# Designing a nanobody against an IclR family regulator

The target is an IclR family transcriptional regulator from Burkholderiaceae.

Target sequence: MMSLVNTAIGRSFAAGMTDDVLAGLLADEPVRLAGRAAQADDAFRARLAQIRDEGLDFAFDAPVPGIATVAAPVFDHTGSIRLVIAIIGSSRGFPRGPDSALAQALLAATRRLSWRFGWIGA

Starting nanobody, numbered sequentially: DVQLVESGGGLVQPGGSLRLSCAYSGSIYNIVDFDWYRQAPGKERELVAGIGGPNFPYADSTNYADSVKGRFTISRDSAKNTVYLQMNSLKPEDTAVYYCNALDISSTSIPDYWGQGTQVTVSS

Structure prediction before any mutation:
């Protein structure tokens, strides 16, 4: 299981969870056993708010140097996350920012799949 | 690359029915979504119905625009590599060019593929 705090995929899942579910997972032993203590600090919560607003998240050179990821959640009719789609590549030359062609293509894909699962939107 | 060819359009009276077909071929393994869109003259293209790709875990999941719910049914016959749109109780407002679309996640460009379109005209 990826870290909910330190990976773009994990943060994308966390951004779609209720506060109660997230708090329970961050306190649980399995999250700590992934080799990192979970943190619910202000920066992490601000990052989740950004993901909820923008619909995706990036990671560059972390946790793996040389690797970049962009990840976005797919929601269902209850507003819960059904899955996360991630695009992984070399961090050199990887597109940045939510306005990039890659980010916009990913957002379009996850919005269409979310609509398929009955998601009405935020 | 994925190729899509629509057929089955035509002229029909209000209350009538048509079935559109979208034959798909090519590199379809990573198609996660097939959709029907329509575009009426002078209007933007709008999403009408969608169905999951044949190899995706949610292959039988469907959804519809509110304007067609209860009248249109999307389906897929994977043995024939064809997606269908059964259109019943047609109204003049359904007049449009109908396009098949496929969403491919096999590439970081996440390409959309479009058919040429098929005309549906609902008129007395």
């Amino acid at each position: 299981m990826m870290s909910l705090v330190n990976t773009a995929i994990g943060r994308s899942f966390a951004a779609g969870m209720t506060d109660d579910v997230l708090a329970g997972l961050l306190a649980d032993e399995p999250v700590r056993l992934a080799g990192r203590a979970a943190q619910a600090d202000d920066a992490f919560r601000a990052r989740l708010a950004q993901i909820r607003d923008e619909g995706l998240d990036f990671a560059f050179d972390a946790p793996v140097p040389g690797i970049a990821t962009v990840a976005a959640p797919v929601f269902d009719h209850t507003g819960s996350i059904r899955l996360v789609i991630a695009i992984i590549g070399s961090s050199r030359g990887f597109p940045r920012g939510p306005d990039s062609a890659l980010a916009q293509a990913l957002l379009a894909a996850t919005r269409r799949l979310s609509w398929r699962f009955g998601w009405i939107g935020a | 690359d994925v190729q899509l060819v629509e057929s089955g359009g035509g002229l029909v009276q209000p209350g009538g029915s048509l079935r559109l077909s979208c034959a798909y071929s090519g590199s379809i393994y990573n198609i996660v979504d097939f959709d029907w869109y329509r575009q009426a003259p002078g209007k933007e293209r709008e999403l009408v119905a969608g169905i999951g790709g044949p190899n995706f875990p949610y292959a039988d999941s469907t959804n519809y625009a509110d304007s067609v719910k209860g009248r249109f049914t999307i389906s897929r016959d994977s043995a024939k590599n064809t997606v269908y749109l059964q259109m019943n109780s047609l109204k003049p407002e359904d007049t449009a060019v109908y396009y098949c679309n496929a969403l491919d996640i096999s590439s970081t460009s996440i390409p959309d593929y479009w058919g040429q379109g098929t005309q549906v005209t609902v008129s007395s």

All structures and changes in binding described here are computed, not measured.

## 1. Position 58

Binding after changing Y to I at position 58, in the nanobody's CDR2, is predicted to be reduced. Y58 rests against the target's L83 and F117. Isoleucine keeps a hydrophobic side chain here, but the complex can no longer be modelled reliably, so the starting sequence remains the working design.

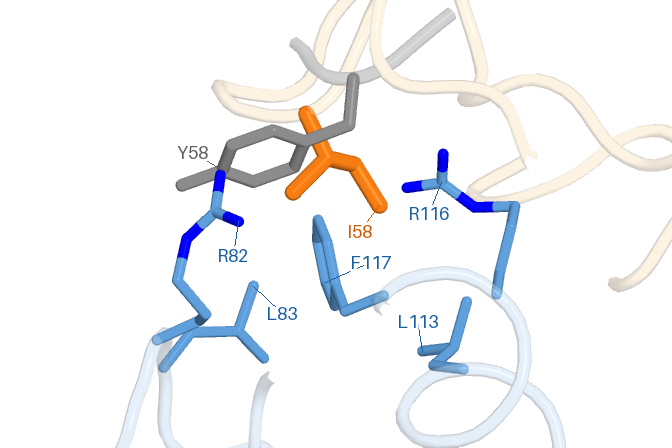
Y to I at position 58 near target R82, L83 and F117, with the old side chain gray, the new one orange and target residues blue. These views use one predicted model apiece and draw its polar contacts as dashes; the text counts only contacts that most of the models share.

## 2. Position 58

Changing Y to D at position 58 improves predicted affinity. D58 gives up target L83 but keeps F117, and adds a salt bridge with R82 and a backbone hydrogen bond to R116. Elsewhere, binder V32 and S61 gain hydrogen bonds to R116, and binder I110 reaches target L102. A small polar group seems to suit this arginine-flanked spot better than a ring. This candidate becomes the working design.

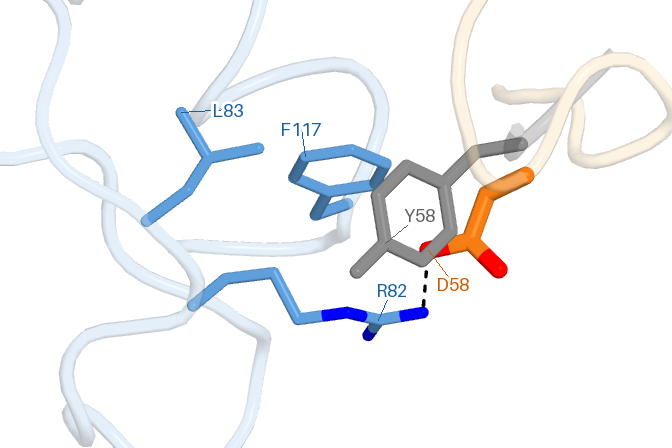
Y to D at position 58, with target R82, L83 and F117.

## 3. Position 50

Relative to the working design, G to M at position 50 greatly weakens the modelled association. This CDR2 glycine just grazes target W115 and R116, and with methionine no dependable complex emerges. There may be too little room for a long side chain. G50 stays.

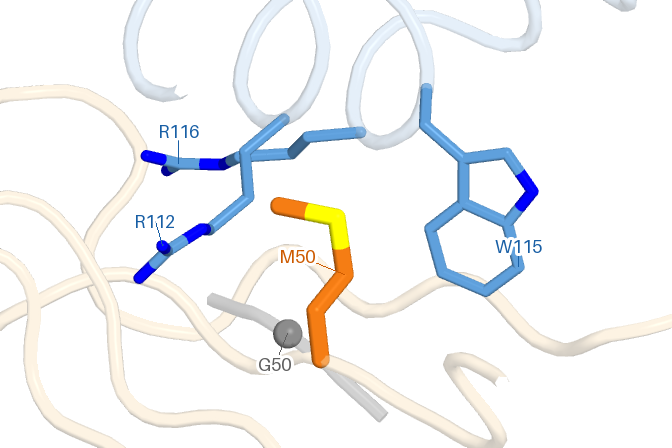
G to M at position 50, with target R112, W115 and R116.

## 4. Positions 33 and 107

Predicted binding improves after D to E at position 33 and S to A at position 107. In CDR1, E33 retains the aspartate's salt bridge with target R116 while losing contact with L113. In CDR3, S107 had no steady partner, whereas A107 forms a backbone-to-backbone hydrogen bond with target strand residue I88. Binder S61 loses its backbone bond to R116, and binder I110 leaves target L102. Neither change can be credited alone, and both carry forward.

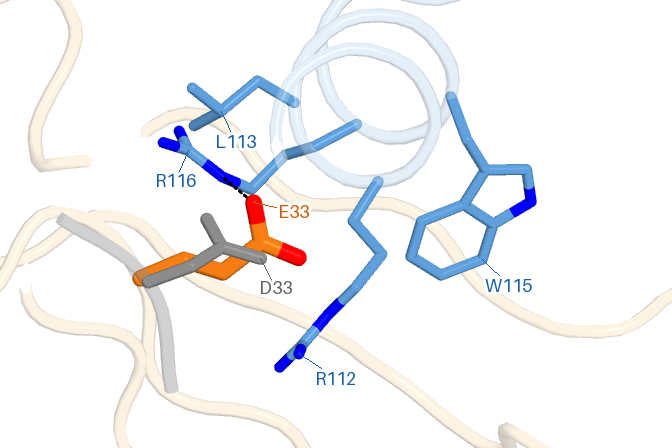
D to E at position 33, with target R112, L113 and R116.

## 5. Position 103

Changing L to E at position 103 sharply weakens predicted affinity. L103, in CDR3, lies against A109 and R112 of the target helix. Glutamate might seem a natural partner for that arginine, but no reliable complex is obtained. The site probably needs the leucine's nonpolar surface, and L103 is kept.

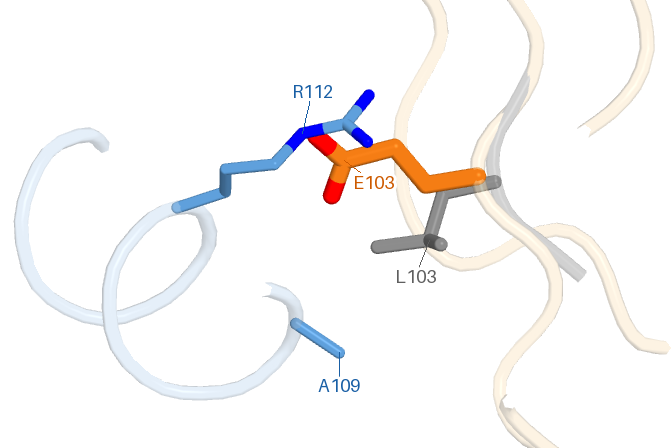
L to E at position 103, laid onto the earlier design's pose, with target A109 and R112.

## 6. Position 106

Compared with the working design, S to T at position 106 leaves the computed association about the same. This CDR3 serine only brushes target I87, and threonine brushes A86 as well. The extra methyl group apparently adds little at the edge of the interface, so S106 remains.

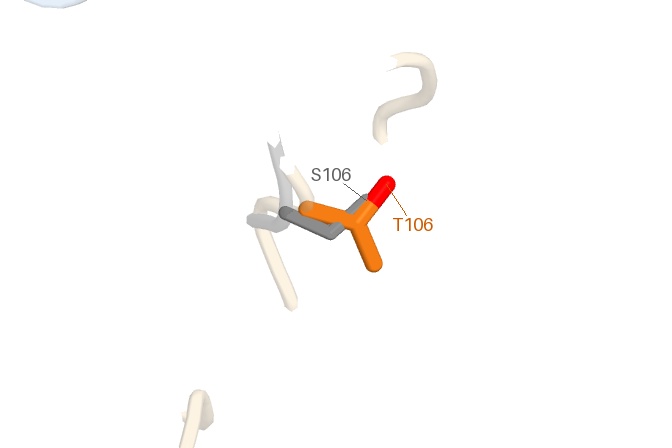
S to T at position 106, with no target residue close enough to draw.

## 7. Position 35

Binding after D to N at position 35 is expected to be much reduced. D35, in CDR1, forms a salt bridge with target R112. Asparagine has nearly the same shape but no charge, and the candidate cannot be placed on the target with confidence. This points to the charge itself as important, and D35 is retained.

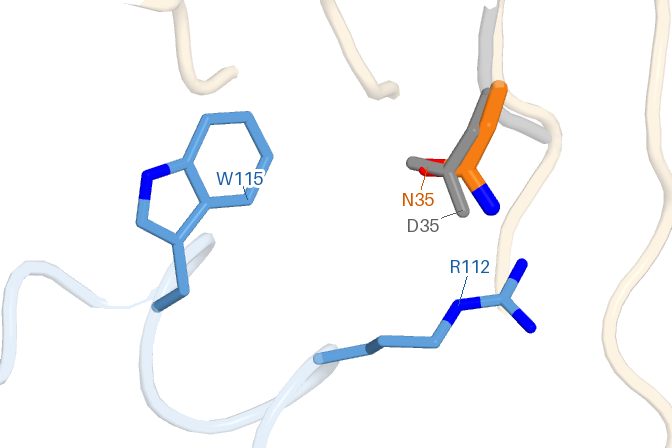
D to N at position 35, laid onto the earlier design's pose, with target R112 and W115.

## 8. Position 33

Changing E to L at position 33 lowers predicted affinity. Leucine settles against target R112 and L113, but the salt bridge with R116 disappears, as does the backbone hydrogen bond from binder V32 to R116. The new nonpolar contacts seem not to make up for those polar links. E33 stays.

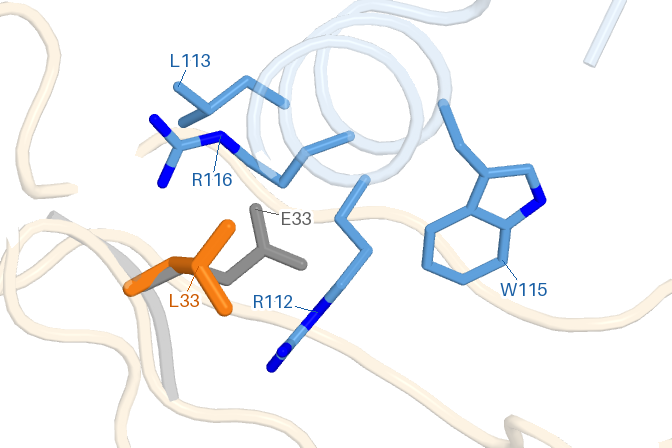
E to L at position 33, with target R112, L113 and R116.

## 9. Positions 32 and 103

Against the working design, V to I at position 32 with L to E at position 103 greatly weakens the modelled association. V32 normally touches target L113 and bonds to R116 through its backbone, while L103 covers A109 and R112. The candidate gives no trustworthy structure. Glutamate at 103 was similarly damaging alone, so little can be learned about I32. Neither change is kept.

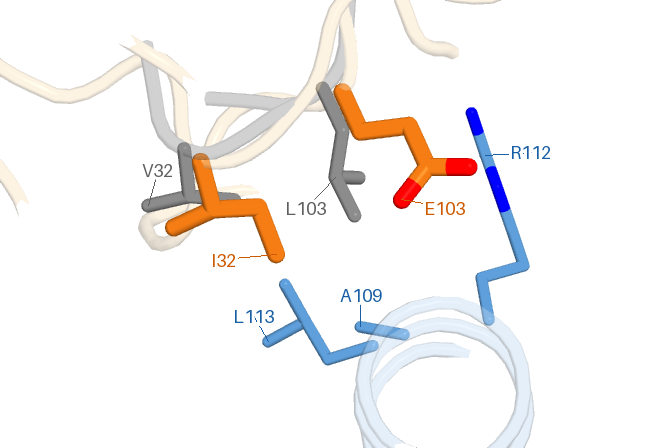
V to I at position 32 and L to E at position 103, laid onto the earlier design's pose, with target A109, R112 and L113.

## 10. Positions 105 and 109

Predicted binding falls steeply after I to M at position 105 and S to V at position 109, both in CDR3. M105 keeps the contact with target I85 and, along with binder I110, reaches target A109. However, V109 loses the serine's light touch on target I87, and binder A107 loses its backbone bond to I88. The loop may sit less well along the strand, though either change could be responsible. Both are dropped.

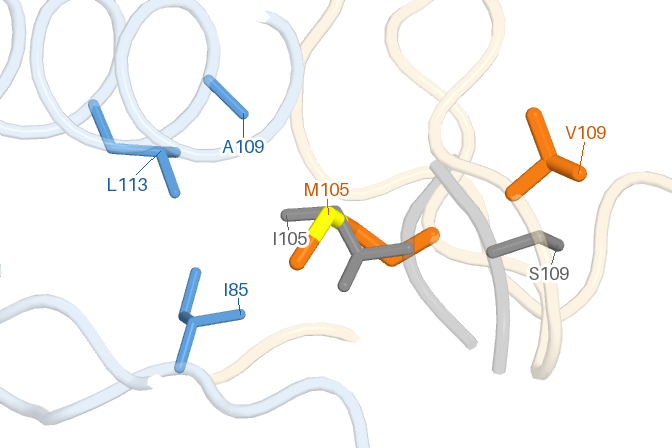
I to M at position 105 and S to V at position 109, with target I85, A109 and L113.

## 11. Position 103

Changing L to V at position 103 greatly reduces expected affinity. Valine is nonpolar too, yet the model finds no convincing complex. Being shorter and branched nearer the backbone, it may fail to cover target A109 and R112 as leucine does. L103 remains.

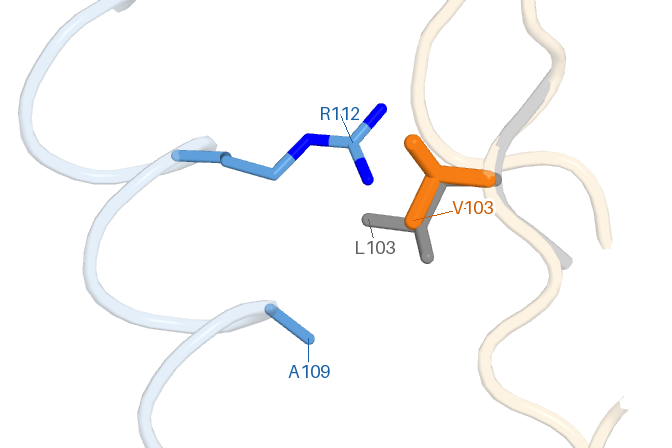
L to V at position 103, laid onto the earlier design's pose, with target A109 and R112.

## 12. Position 111

Relative to the working design, P to T at position 111 strengthens the predicted association. Neither residue makes steady contact with the target, so the contacts do not explain the gain. Removing proline's backbone constraint might let CDR3 settle more comfortably. T111 joins the working design.

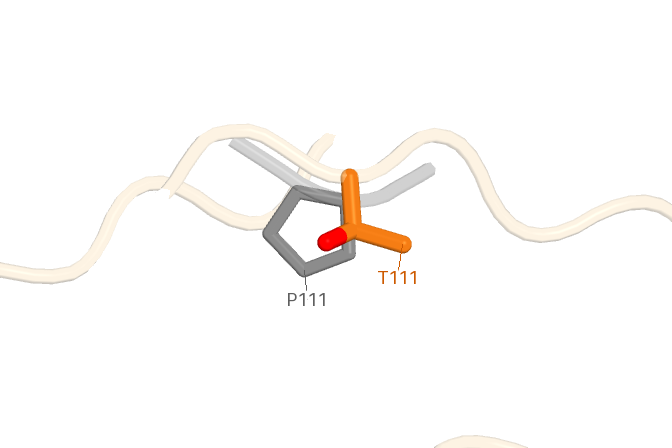
P to T at position 111, with no target residue close enough to draw.

## 13. Position 110

Binding after I to E at position 110 is computed to be far weaker. I110, in CDR3, nestles among target I87, A105 and L106, whereas glutamate finds no lasting partner. Binder T111 now touches A105, but binder F56 loses target L83 and L113, and binder I105 loses I85. A charge appears to suit this hydrophobic patch poorly, with effects across the interface. I110 is kept.

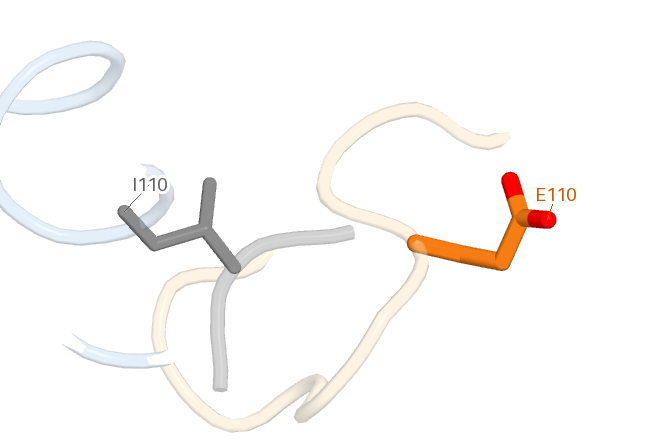
I to E at position 110, with the old binder laid onto the new pose and no target residue close enough to draw.

## 14. Positions 35 and 58

Changing D to W at both positions 35 and 58 severely weakens predicted affinity. W35 lies against target R112, W115 and R116, and W58 against L83 and F117, but the salt bridges with R112 and R82 are gone. Although binder E33 gains target L113, binder V32 loses its contacts and F56 loses target L83. Bulk seems a poor substitute for charge pairing, though the two changes cannot be separated. Both aspartates stay.

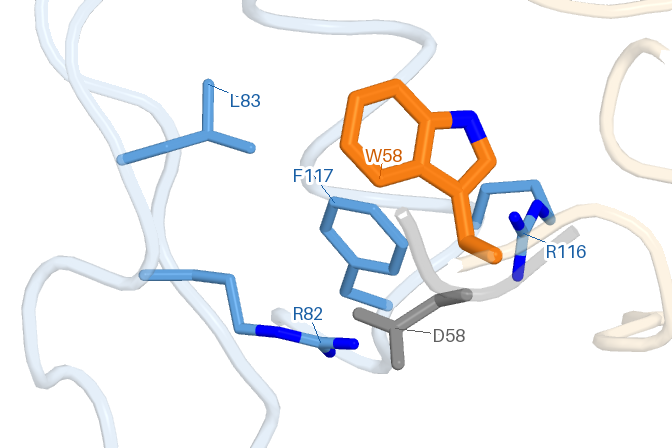
D to W at position 58, with target R82, L83, R116 and F117.

## 15. Position 103

Compared with the working design, L to W at position 103 weakens the modelled association. Tryptophan still covers target A109 and R112, and binder I110 gains A109. However, framework Y37 loses its hydrogen bond to R112, and binder F56 loses target L83. Taken with glutamate and valine, this suggests a site that wants a nonpolar side chain of leucine's size. L103 is retained.

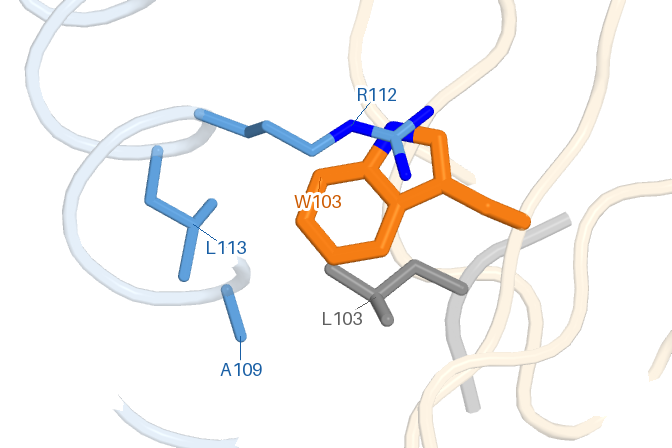
L to W at position 103, with target A109, R112 and L113.

## 16. Position 58

Predicted binding is essentially unchanged after D to S at position 58. Serine replaces the salt bridge to target R82 with a hydrogen bond, and keeps the backbone bond to R116 and the contact with F117. A small polar partner for R82 therefore seems sufficient, even without a charge. The working design keeps D58.

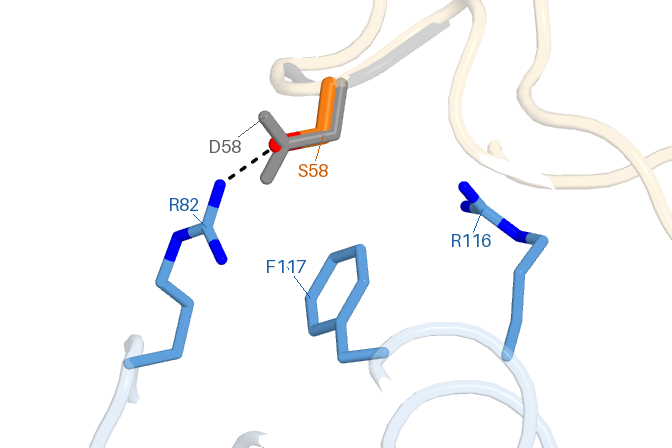
D to S at position 58, with target R82, R116 and F117.

## 17. Positions 50 and 105

Changing G to P at position 50 and I to F at position 105 greatly lowers expected affinity. P50 presses on target W115 and R116, which glycine only skimmed, and F105 adds target A109 to the existing I85 contact. Binder E33 gains L113 and a salt bridge with R112, while binder F56 loses L113. These mostly added contacts do not explain the decline, though backbone strain or crowding might. Neither change is adopted.

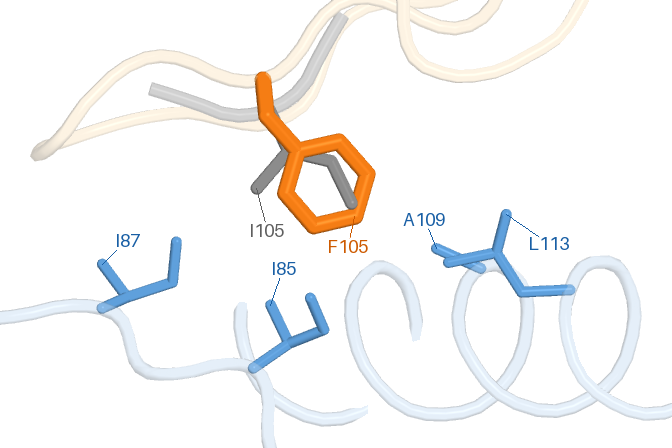
I to F at position 105, with target I85, I87, A109 and L113.

## 18. Position 101

Relative to the working design, N to D at position 101 leaves the predicted association much as it was. This CDR3 residue trades a hydrogen bond with target R112 for a salt bridge. Binder D35 and D112 already pair with that arginine, so further negative charge may offer little. N101 stays.

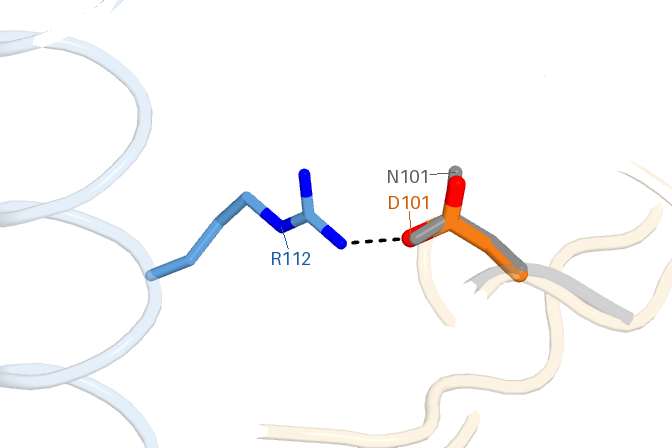
N to D at position 101, with target R112.

## The final design and what the target favors

The best design is candidate 12, which carries D to E at position 33, Y to D at 58, S to A at 107 and P to T at 111. It is predicted to bind far better than the starting nanobody, and its modelled interface is moderately confident.

Final sequence: DVQLVESGGGLVQPGGSLRLSCAYSGSIYNIVEFDWYRQAPGKERELVAGIGGPNFPDADSTNYADSVKGRFTISRDSAKNTVYLQMNSLKPEDTAVYYCNALDISATSITDYWGQGTQVTVSS

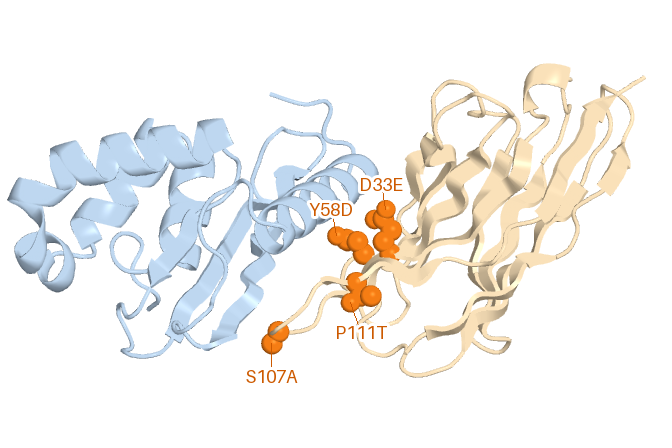
The final complex, with the target pale blue, the binder pale orange and side chains that differ from the start as orange spheres.

The predictions favor acidic and polar partners for the target's arginines. R112 is held by binder D35, D112, Y37 and N101, with the charge appearing essential at 35 and optional at 101. R116 favors an acid at binder position 33, supported by hydrogen bonds from V32, D58 and S61. R82 is best served by a small polar residue at 58, either aspartate or serine.

The nonpolar surfaces favor closely fitted hydrophobic side chains: binder L103 over target A109 and R112, and binder I110 among target I87, A105 and L106. Binder I105 on target I85, F56 on L83 and L113, and framework L47 on W115 extend this surface, while binder A107 bonds to the backbone of target I88.

The predictions argue against acids at binder positions 103 and 110, a smaller or bulkier residue at 103, hydrophobic replacements at 33 and 58, and giving up the charge at 35 or the glycine at 50. Extra contacts alone are a poor guide, since several candidates gain them while losing predicted affinity.